Client: A tyrosine sits at the end of a strand in this site on a diguanylate cyclase from Desulfobacula toluolica. What does a minibinder need to fit around it?

The target: MRQKHFLTLLIIDIDDFKKINDCYGHQQGDRILREVADVIQFNVREIDVCARYGGEEFAVVLPYADRRIGGMIAERLRKSISQIKGNFHGTTGITKVTVSIGVAVGPHDILDIHGLIHKADMAMYQAKKDGKNRISYSNVH

The starting binder: MFSFFFFDFGKPINREKLAALIKPIITQQKLVEAKRKELGLDENDPAYKELKKKAKEETKKIIKKIL

In silico complex, binder last:
């Protein structure tokens, strides 16, 4: 039974961010953080809520979003972030900035908010284990 | 459509603050959905869109107090 009472949480983590900082310094890392934040802000709905979650992670709360809508927004974010140009140290190659995204969906009447966050974290970790630059979903109804 | 921007991307939040941020969003979504059902509004009704916008503004006020 599909209801309009779902909420989706995205946990977004920049792939290989420590390597970026180690190779190119904190100023380049900070620039990448700002660019990722800008892409997130311009690619979510008016009603969505975004926050930086830890040093290289972002959280996006998507009210009125089931797995289909949440997944569509997450994929749009992943793709848009992968199009950020990373031109490190004048090399001829462009290094892509990518993210791994965990998607957790819950009914809006769920009271286990920490469980929702945990599910999104674990899904994000699974995306990294599966090769990064991708979305993974937690268990949904 | 422009996003609901959570102003301080330079200051990361921890798990506790993320949970505190999610709670009012859930509360406001419950209220909006109860009112939508009471009024018999469909997804495309301008009144439903207005309810969601008002809920966003109330959530924004609460989040400012958290951060």
């Amino acid at each position: 039974m599909r209801q309009k009472h779902f909420l989706t949480l995205l946990i977004i983590d920049i792939d290989d961010f420590k390597k970026i900082n180690d190779c190119y310094g904190h100023q380049q890392g900070d620039r990448i953080l700002r660019e990722v934040a800008d892409v997130i802000q311009f690619n979510v709905r008016e009603i969505d809520v975004c926050a930086r979650y830890g040093g290289e992670e972002f959280a996006v709360v998507l009210p009125y979003a089931d797995r289909r809508i949440g997944g569509m927004i997450a994929e749009r974010l992943r793709k848009s972030i992968s199009q950020i140009k990373g031109n490190f140290h004048g090399t001829t190659g462009i290094t892509k900035v990518t993210v791994s995204i965990g998607v957790a969906v819950g009914p809006h009447d769920i009271l286990d908010i920490h469980g929702l966050i945990h599910k999104a974290d674990m899904a994000m970790y699974q995306a990294k284990k599966d090769g990064k630059n991708r979305i993974s979903y937690s268990n949904v109804h | 459509m422009f996003s609901f921007f959570f102003f301080d991307f330079g200051k990361p939040i921890n798990r506790e603050k993320l949970a505190a941020l999610i709670k009012p969003i859930i509360t406001q979504q419950k209220l909006v959905e109860a009112k939508r059902k009471e009024l018999g509004l469909d997804e495309n009704d301008p009144a439903y869109k207005e309810l969601k916008k008002k809920a966003k503004e109330e959530t924004k006020k609460i989040i400012k107090k958290i951060l």

Consultant: That tyrosine is target Y53. The binder meets the site with an extended N-terminal segment and two helices. Every structure and outcome here is computed, and none comes from an experiment. Each mutant is built on, and compared with, the best design so far, the incumbent. Replaced residues always belong to the binder, and the partners they touch to the target.

Client: Take F to M at position 6, K to I at 52 and K to A at 56. F6 grazes C50 and A51. In the second helix, K52 touches I47 and Y64, while K56 touches I47 and hydrogen-bonds to E46's backbone.

Consultant: Predicted affinity is higher, making this the incumbent. I52 keeps the same partners, A56 keeps I47, and M6 has no steady contact. Binder K60 takes over the E46 bond. Nonpolar side chains probably suit target I47 better than lysines do.

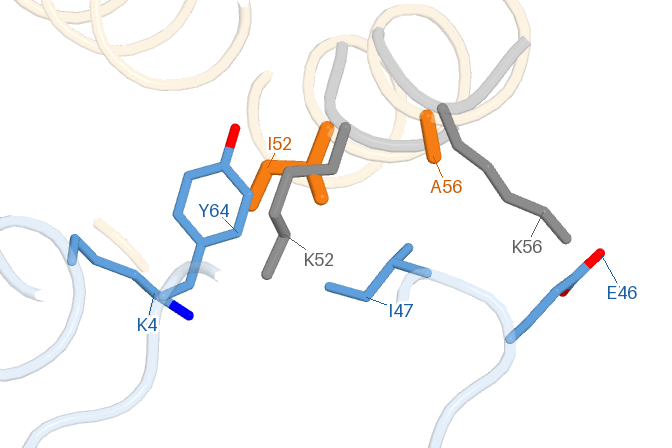
K to I at position 52 and K to A at 56, with old side chains gray, new ones orange, and target residues, including E46, I47 and Y64, blue. Dashes in these pictures mark polar contacts in a single prediction; the description keeps to bonds found in a majority of the models.

Client: What about F to G at position 4, I to V at 13 and Q to M at 29? F4 grazes C50, I13 touches A51 and Y53, and first-helix Q29 hydrogen-bonds to the backbones of K4, F6 and Y64.

Consultant: The modelled interface improves, and all three carry forward. G4 pairs its backbone with Q41, and binder F5 does so with D48. V13 keeps the same contacts, while M29 lies against L7, P63, Y64 and H108. Glycine's flexibility may permit the pairing, and methionine may suit its largely nonpolar surroundings.

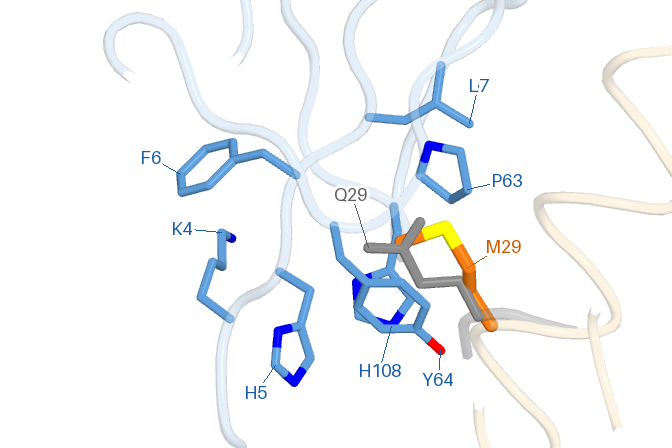
Q to M at position 29, beside target L7, P63, Y64 and H108.

Client: And R to A at position 15, L to R at 18 and E to I at 33, all in the first helix? R15 forms a salt bridge with D121, L18 touches Y53, A59 and I117, and E33 skims Q3 and H5.

Consultant: This is predicted to weaken binding greatly. The binder shifts, losing those new backbone pairings. A15 loses contact, I33 meets P63, Y64 and H108, and R18 trades A59 and I117 for salt bridges with E57 and D121. Putting charge in a hydrophobic seat is a plausible cause.

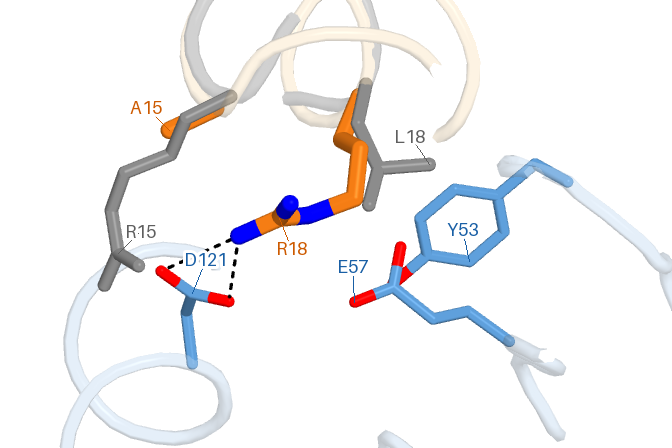
L to R at position 18 and R to A at 15 near target Y53, E57 and D121, with the old binder overlaid on the new pose.

Client: Consider F to M at position 9, I to R at 25 and K to Q at 53. F9 touches L33, R34, A37, R52 and F58, I25 covers V49, V61 and P63, and K53 has no steady partner.

Consultant: The mutant is expected to be a weaker binder. M9 loses R34, R25 abandons V49 and V61 while bonding to I47's backbone, and Q53 stays free. Thinner hydrophobic coverage probably costs more than the bond returns.

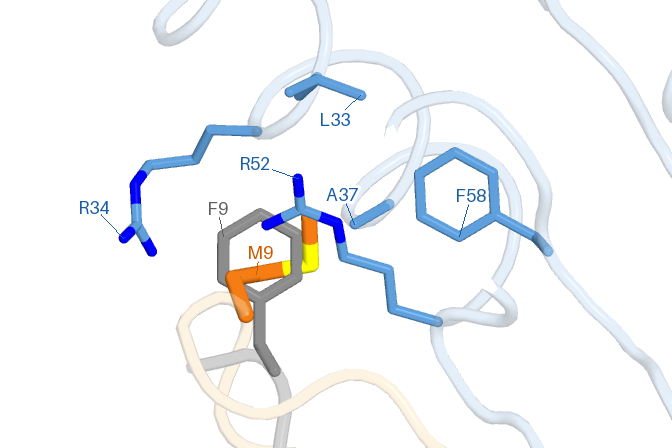
F to M at position 9, among target L33, R34, A37, R52 and F58.

Client: How about F to T at position 2, S to Y at 3 and N to F at 14? F2 brushes Q41, F42 and V44, S3 touches F42, and N14 grazes Y53.

Consultant: Predicted affinity is lower. T2 skims E46, Y3 keeps F42, and F14 meets Y53 and A59, but binder F9 loses L33 and R34. The new rings may pull the extended segment out of place.

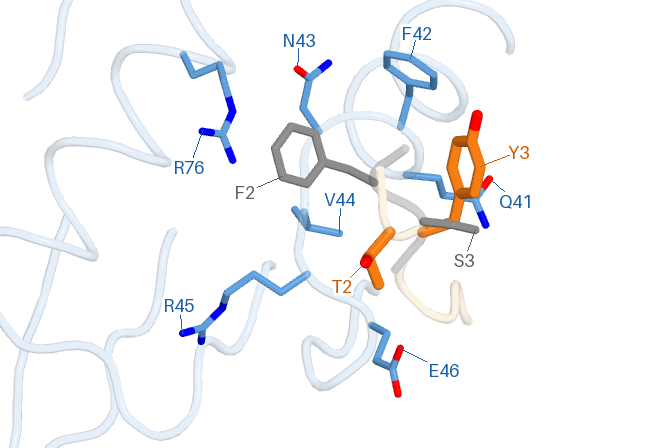
S to Y at position 3 and F to T at 2, near target Q41, F42 and E46.

Client: Take F to L at position 2, F to V at 7 and E to L at 43. F2 makes only glancing contacts, F7 pairs its backbone with C50, and E43, between the helices, hydrogen-bonds to Q3.

Consultant: Together they are predicted to strengthen binding, giving a new incumbent. L2 rests on E46, V7 keeps the pairing and adds A51, and L43 touches Q3 without the bond. Smaller side chains may seat the extended segment better, though no replacement can be credited alone.

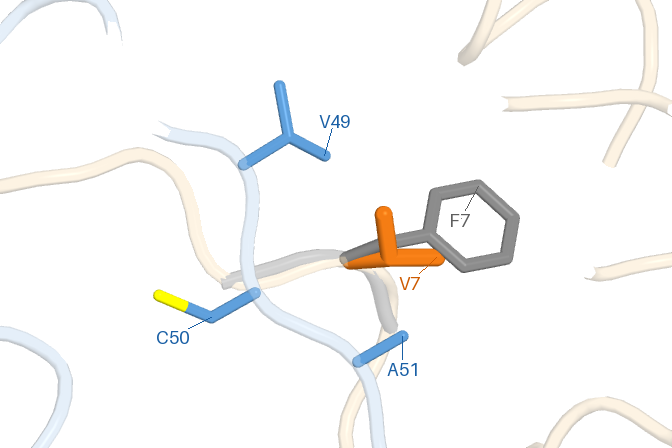
F to V at position 7, alongside target V49, C50 and A51.

Client: What of F to Y at position 5, E to Q at 16 and E to L at 33? F5 touches V49 and pairs with the backbones of D48 and C50, E16 grazes H114, and E33 hydrogen-bonds to Q3 and H5.

Consultant: They are predicted to be harmless but no gain, so the incumbent stays. Y5 and Q16 behave like their predecessors. L33 leans on H5, Y64 and H108, perhaps offsetting the lost hydrogen bonds.

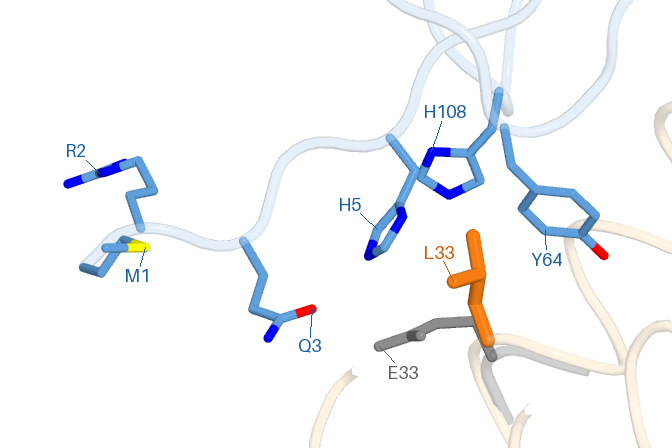
E to L at position 33, near target Q3, H5, Y64 and H108.

Client: And L to K at position 2, G to F at 4 and Y to Q at 48? L2 touches E46, G4 pairs with Q41, and Y48 hydrogen-bonds to H5.

Consultant: The modelled interface deteriorates sharply. K2 and Q48 make only faint contact. F4 touches I40, Q41, V44 and C50 but loses the backbone bonds, which suggests that pairing matters more here than bulk.

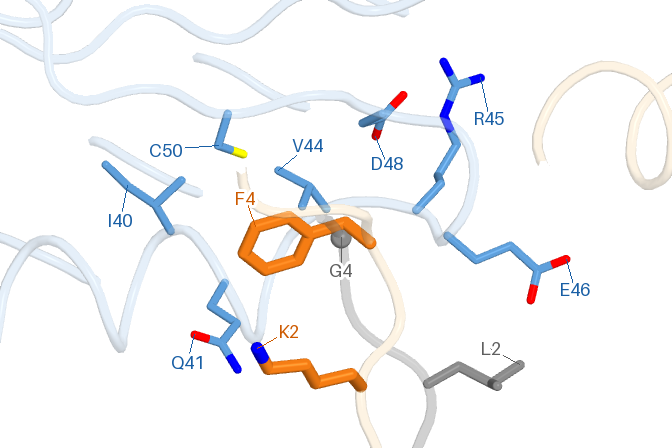
G to F at position 4 and L to K at 2, near target I40, Q41, V44 and E46.

Client: Consider R to K at position 15, E to R at 16 and Y to D at 48. R15 engages I117 and D121, E16 skims H114, and Y48 bonds to H5.

Consultant: Predicted affinity is about the same, and the incumbent stands. K15 keeps I117 without the salt bridge, R16 has no steady partner, and D48 forms a salt bridge with K4. Either the D121 bridge is dispensable or the new one compensates.

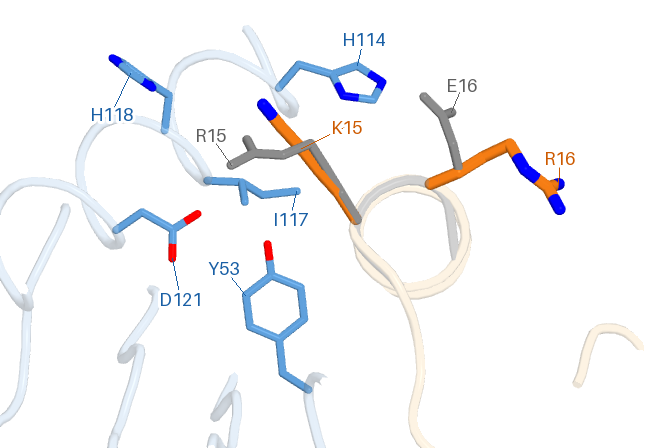
R to K at position 15 and E to R at 16, beside target H114, I117 and D121.

Client: How about S to K at position 3, M to Y at 6 and R to E at 15? S3 touches Q41 and F42, M6 now touches A37, Q41, C50 and A51, and R15 bridges to D121.

Consultant: This set is predicted to be harmful. K3 keeps its partners, Y6 adds F58, and E15 exchanges the bridge for a hydrogen bond to H114. Binder G4, V7 and F9 each lose some contact, so crowding may contribute, as may an acid near target D121.

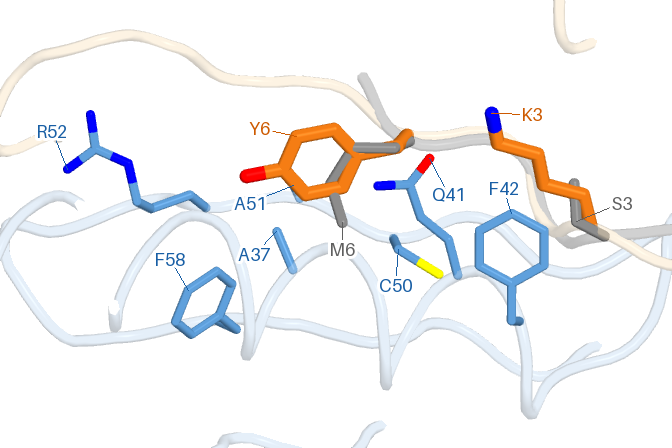
M to Y at position 6 and S to K at 3, near target A37, Q41, F42 and F58.

Client: Take L to Y at position 2, N to A at 14 and K to E at 30. L2 touches E46, N14 grazes Y53, and K30 lies against D109.

Consultant: Binding is predicted to weaken. Y2 moves to V44 and R45, and A14 still grazes Y53. E30 bonds with R2 and H108 but sits close to D109, where repulsion may outweigh those gains.

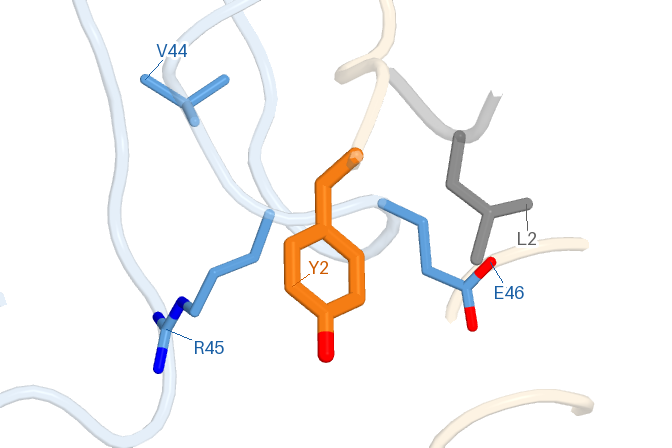
L to Y at position 2, beside target V44, R45 and E46.

Client: What about V to F at position 7, L to F at 18 and I to V at 22? V7 engages C50 and A51, L18 touches Y53, A59 and I117, and I22 touches L9, V61, I113 and I117.

Consultant: The modelled interface deteriorates. F7 keeps the same contacts, and F18 spreads onto L9 and V61, while V22 retains only I113. The ring apparently cannot substitute for the fit of leucine and isoleucine together.

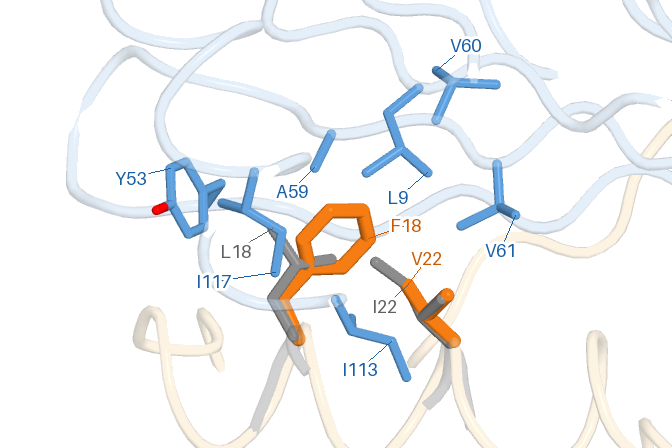
L to F at position 18 and I to V at 22, against target L9, Y53, V61, I113 and I117.

Client: And R to L at position 15, M to W at 29 and E to Q at 33? R15 bridges to D121, M29 touches L7, P63, Y64 and H108, and E33 bonds to Q3 and H5.

Consultant: A weaker binder is expected. L15 touches H114 and I117 without the bridge, and Q33 loses the hydrogen bonds. W29 leaves L7 and P63 for H5 and D109, perhaps because it is too large for methionine's niche.

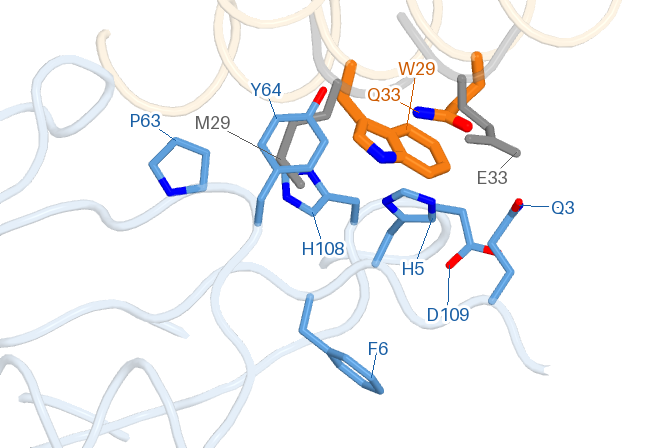
M to W at position 29 and E to Q at 33, near target H5, P63, Y64 and H108.

Client: Consider F to H at position 5, V to A at 13 and I to F at 52. F5 pairs with the backbones of D48 and C50, V13 with those of R52 and G54, and I52 touches I47 and Y64.

Consultant: Predicted affinity is far lower. F52 keeps its partners, but binder H5 and A13 lose their backbone pairings along with their contacts to V49 and A51, respectively. Sufficiently large hydrophobic side chains probably hold this backbone in register.

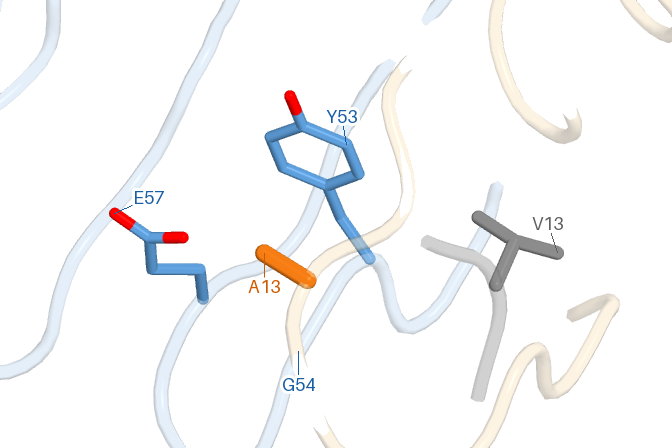
V to A at position 13 near target Y53, G54 and E57, with the old binder overlaid on the new pose.

Client: How about S to G at position 3, R to P at 15 and E to K at 57? S3 touches Q41 and F42, R15 engages I117 and D121, and E57 sits near the similarly charged E46.

Consultant: Predicted binding hardly changes, so the incumbent remains. G3 makes only light contacts, P15 touches Y53, and K57 has no steady partner. Relief of repulsion may balance the losses, and the D121 bridge again looks nonessential.

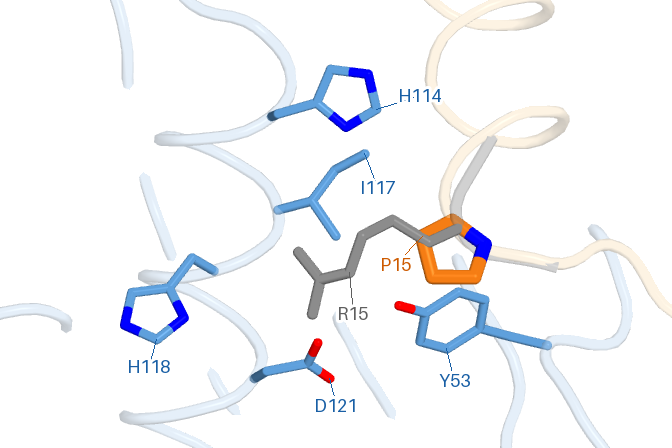
R to P at position 15, near target Y53, I117 and D121.

Client: Take R to Y at position 36, L to Y at 43 and A to W at 56. R36 grazes Q3, L43 rests on it, and A56 touches I47.

Consultant: These are predicted to be very harmful. Neither tyrosine holds a contact, W56 adds V49, and binder F9 and E33 lose hydrogen bonds to R52 and H5, respectively. Tryptophan may act as a wedge, though the contacts don't fully explain so large a drop.

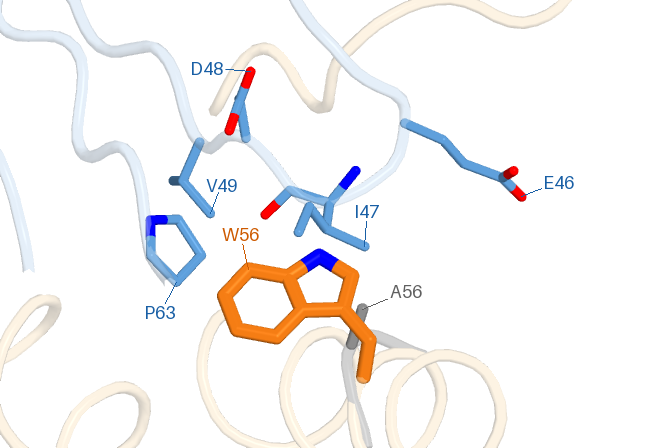
A to W at position 56, beside target I47, V49 and P63.

Client: And F to V at position 5, N to D at 14 and L to I at 21? F5 engages D48, V49 and C50, N14 grazes Y53, and L21 skims V49, A51 and V61.

Consultant: The mutant is expected to bind more weakly. V5 keeps the same contacts, and D14 and I21 remain marginal. Binder V13 loses A51, but the contacts offer no clear explanation.

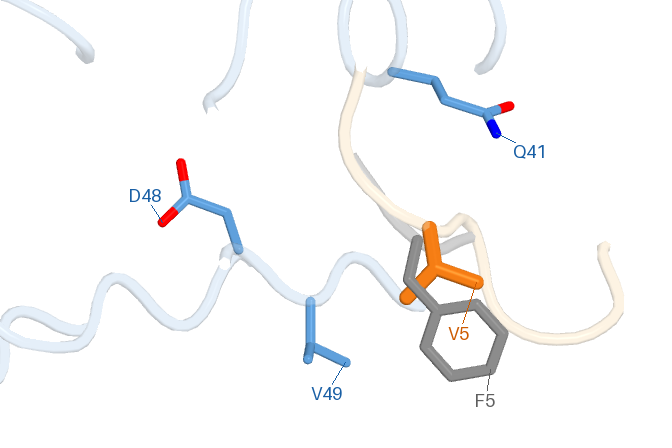
F to V at position 5, near target Q41, D48 and V49.

Client: Which design comes out best overall?

Consultant: The incumbent from the sixth mutant, which also carries the replacements of the first and second. Its predicted affinity is far higher than the starting binder's, and its interface is modelled with confidence.

Its sequence: MLSGFMVDFGKPVNREKLAALIKPIITQMKLVEAKRKELGLDLNDPAYKELIKKAAEETKKIIKKIL

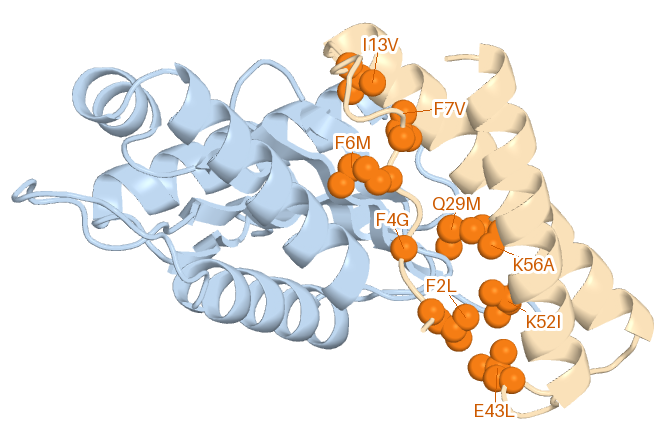
The final complex, with the target pale blue, the binder pale orange, and side chains that differ from the start as orange spheres.

Client: So what does this target want from a binder?

Consultant: Since replacements come in groups, preferences at single positions are inferences. The predictions favor an extended segment whose backbone pairs with target Q41, D48, C50, R52 and G54. In the binder, that goes with glycine at 4, phenylalanine or tyrosine at 5, phenylalanine at 9 and valines at 7 and 13.

They also favor medium-sized nonpolar side chains on the first helix, binder L18, I22, I25 and M29, covering the target face from Y53 and I117 across V61 to Y64. On the second helix, binder I52 and A56 suit target I47. Binder position 15 can accept lysine or proline.

The modelled outcomes argue against charge at binder 18 or 25, large rings at 4, 18, 29 or 56, and trimming 13 or 22 any smaller. Acids facing target D109 or D121 also look unfavorable, as does extra side-chain contact gained at the cost of backbone pairing.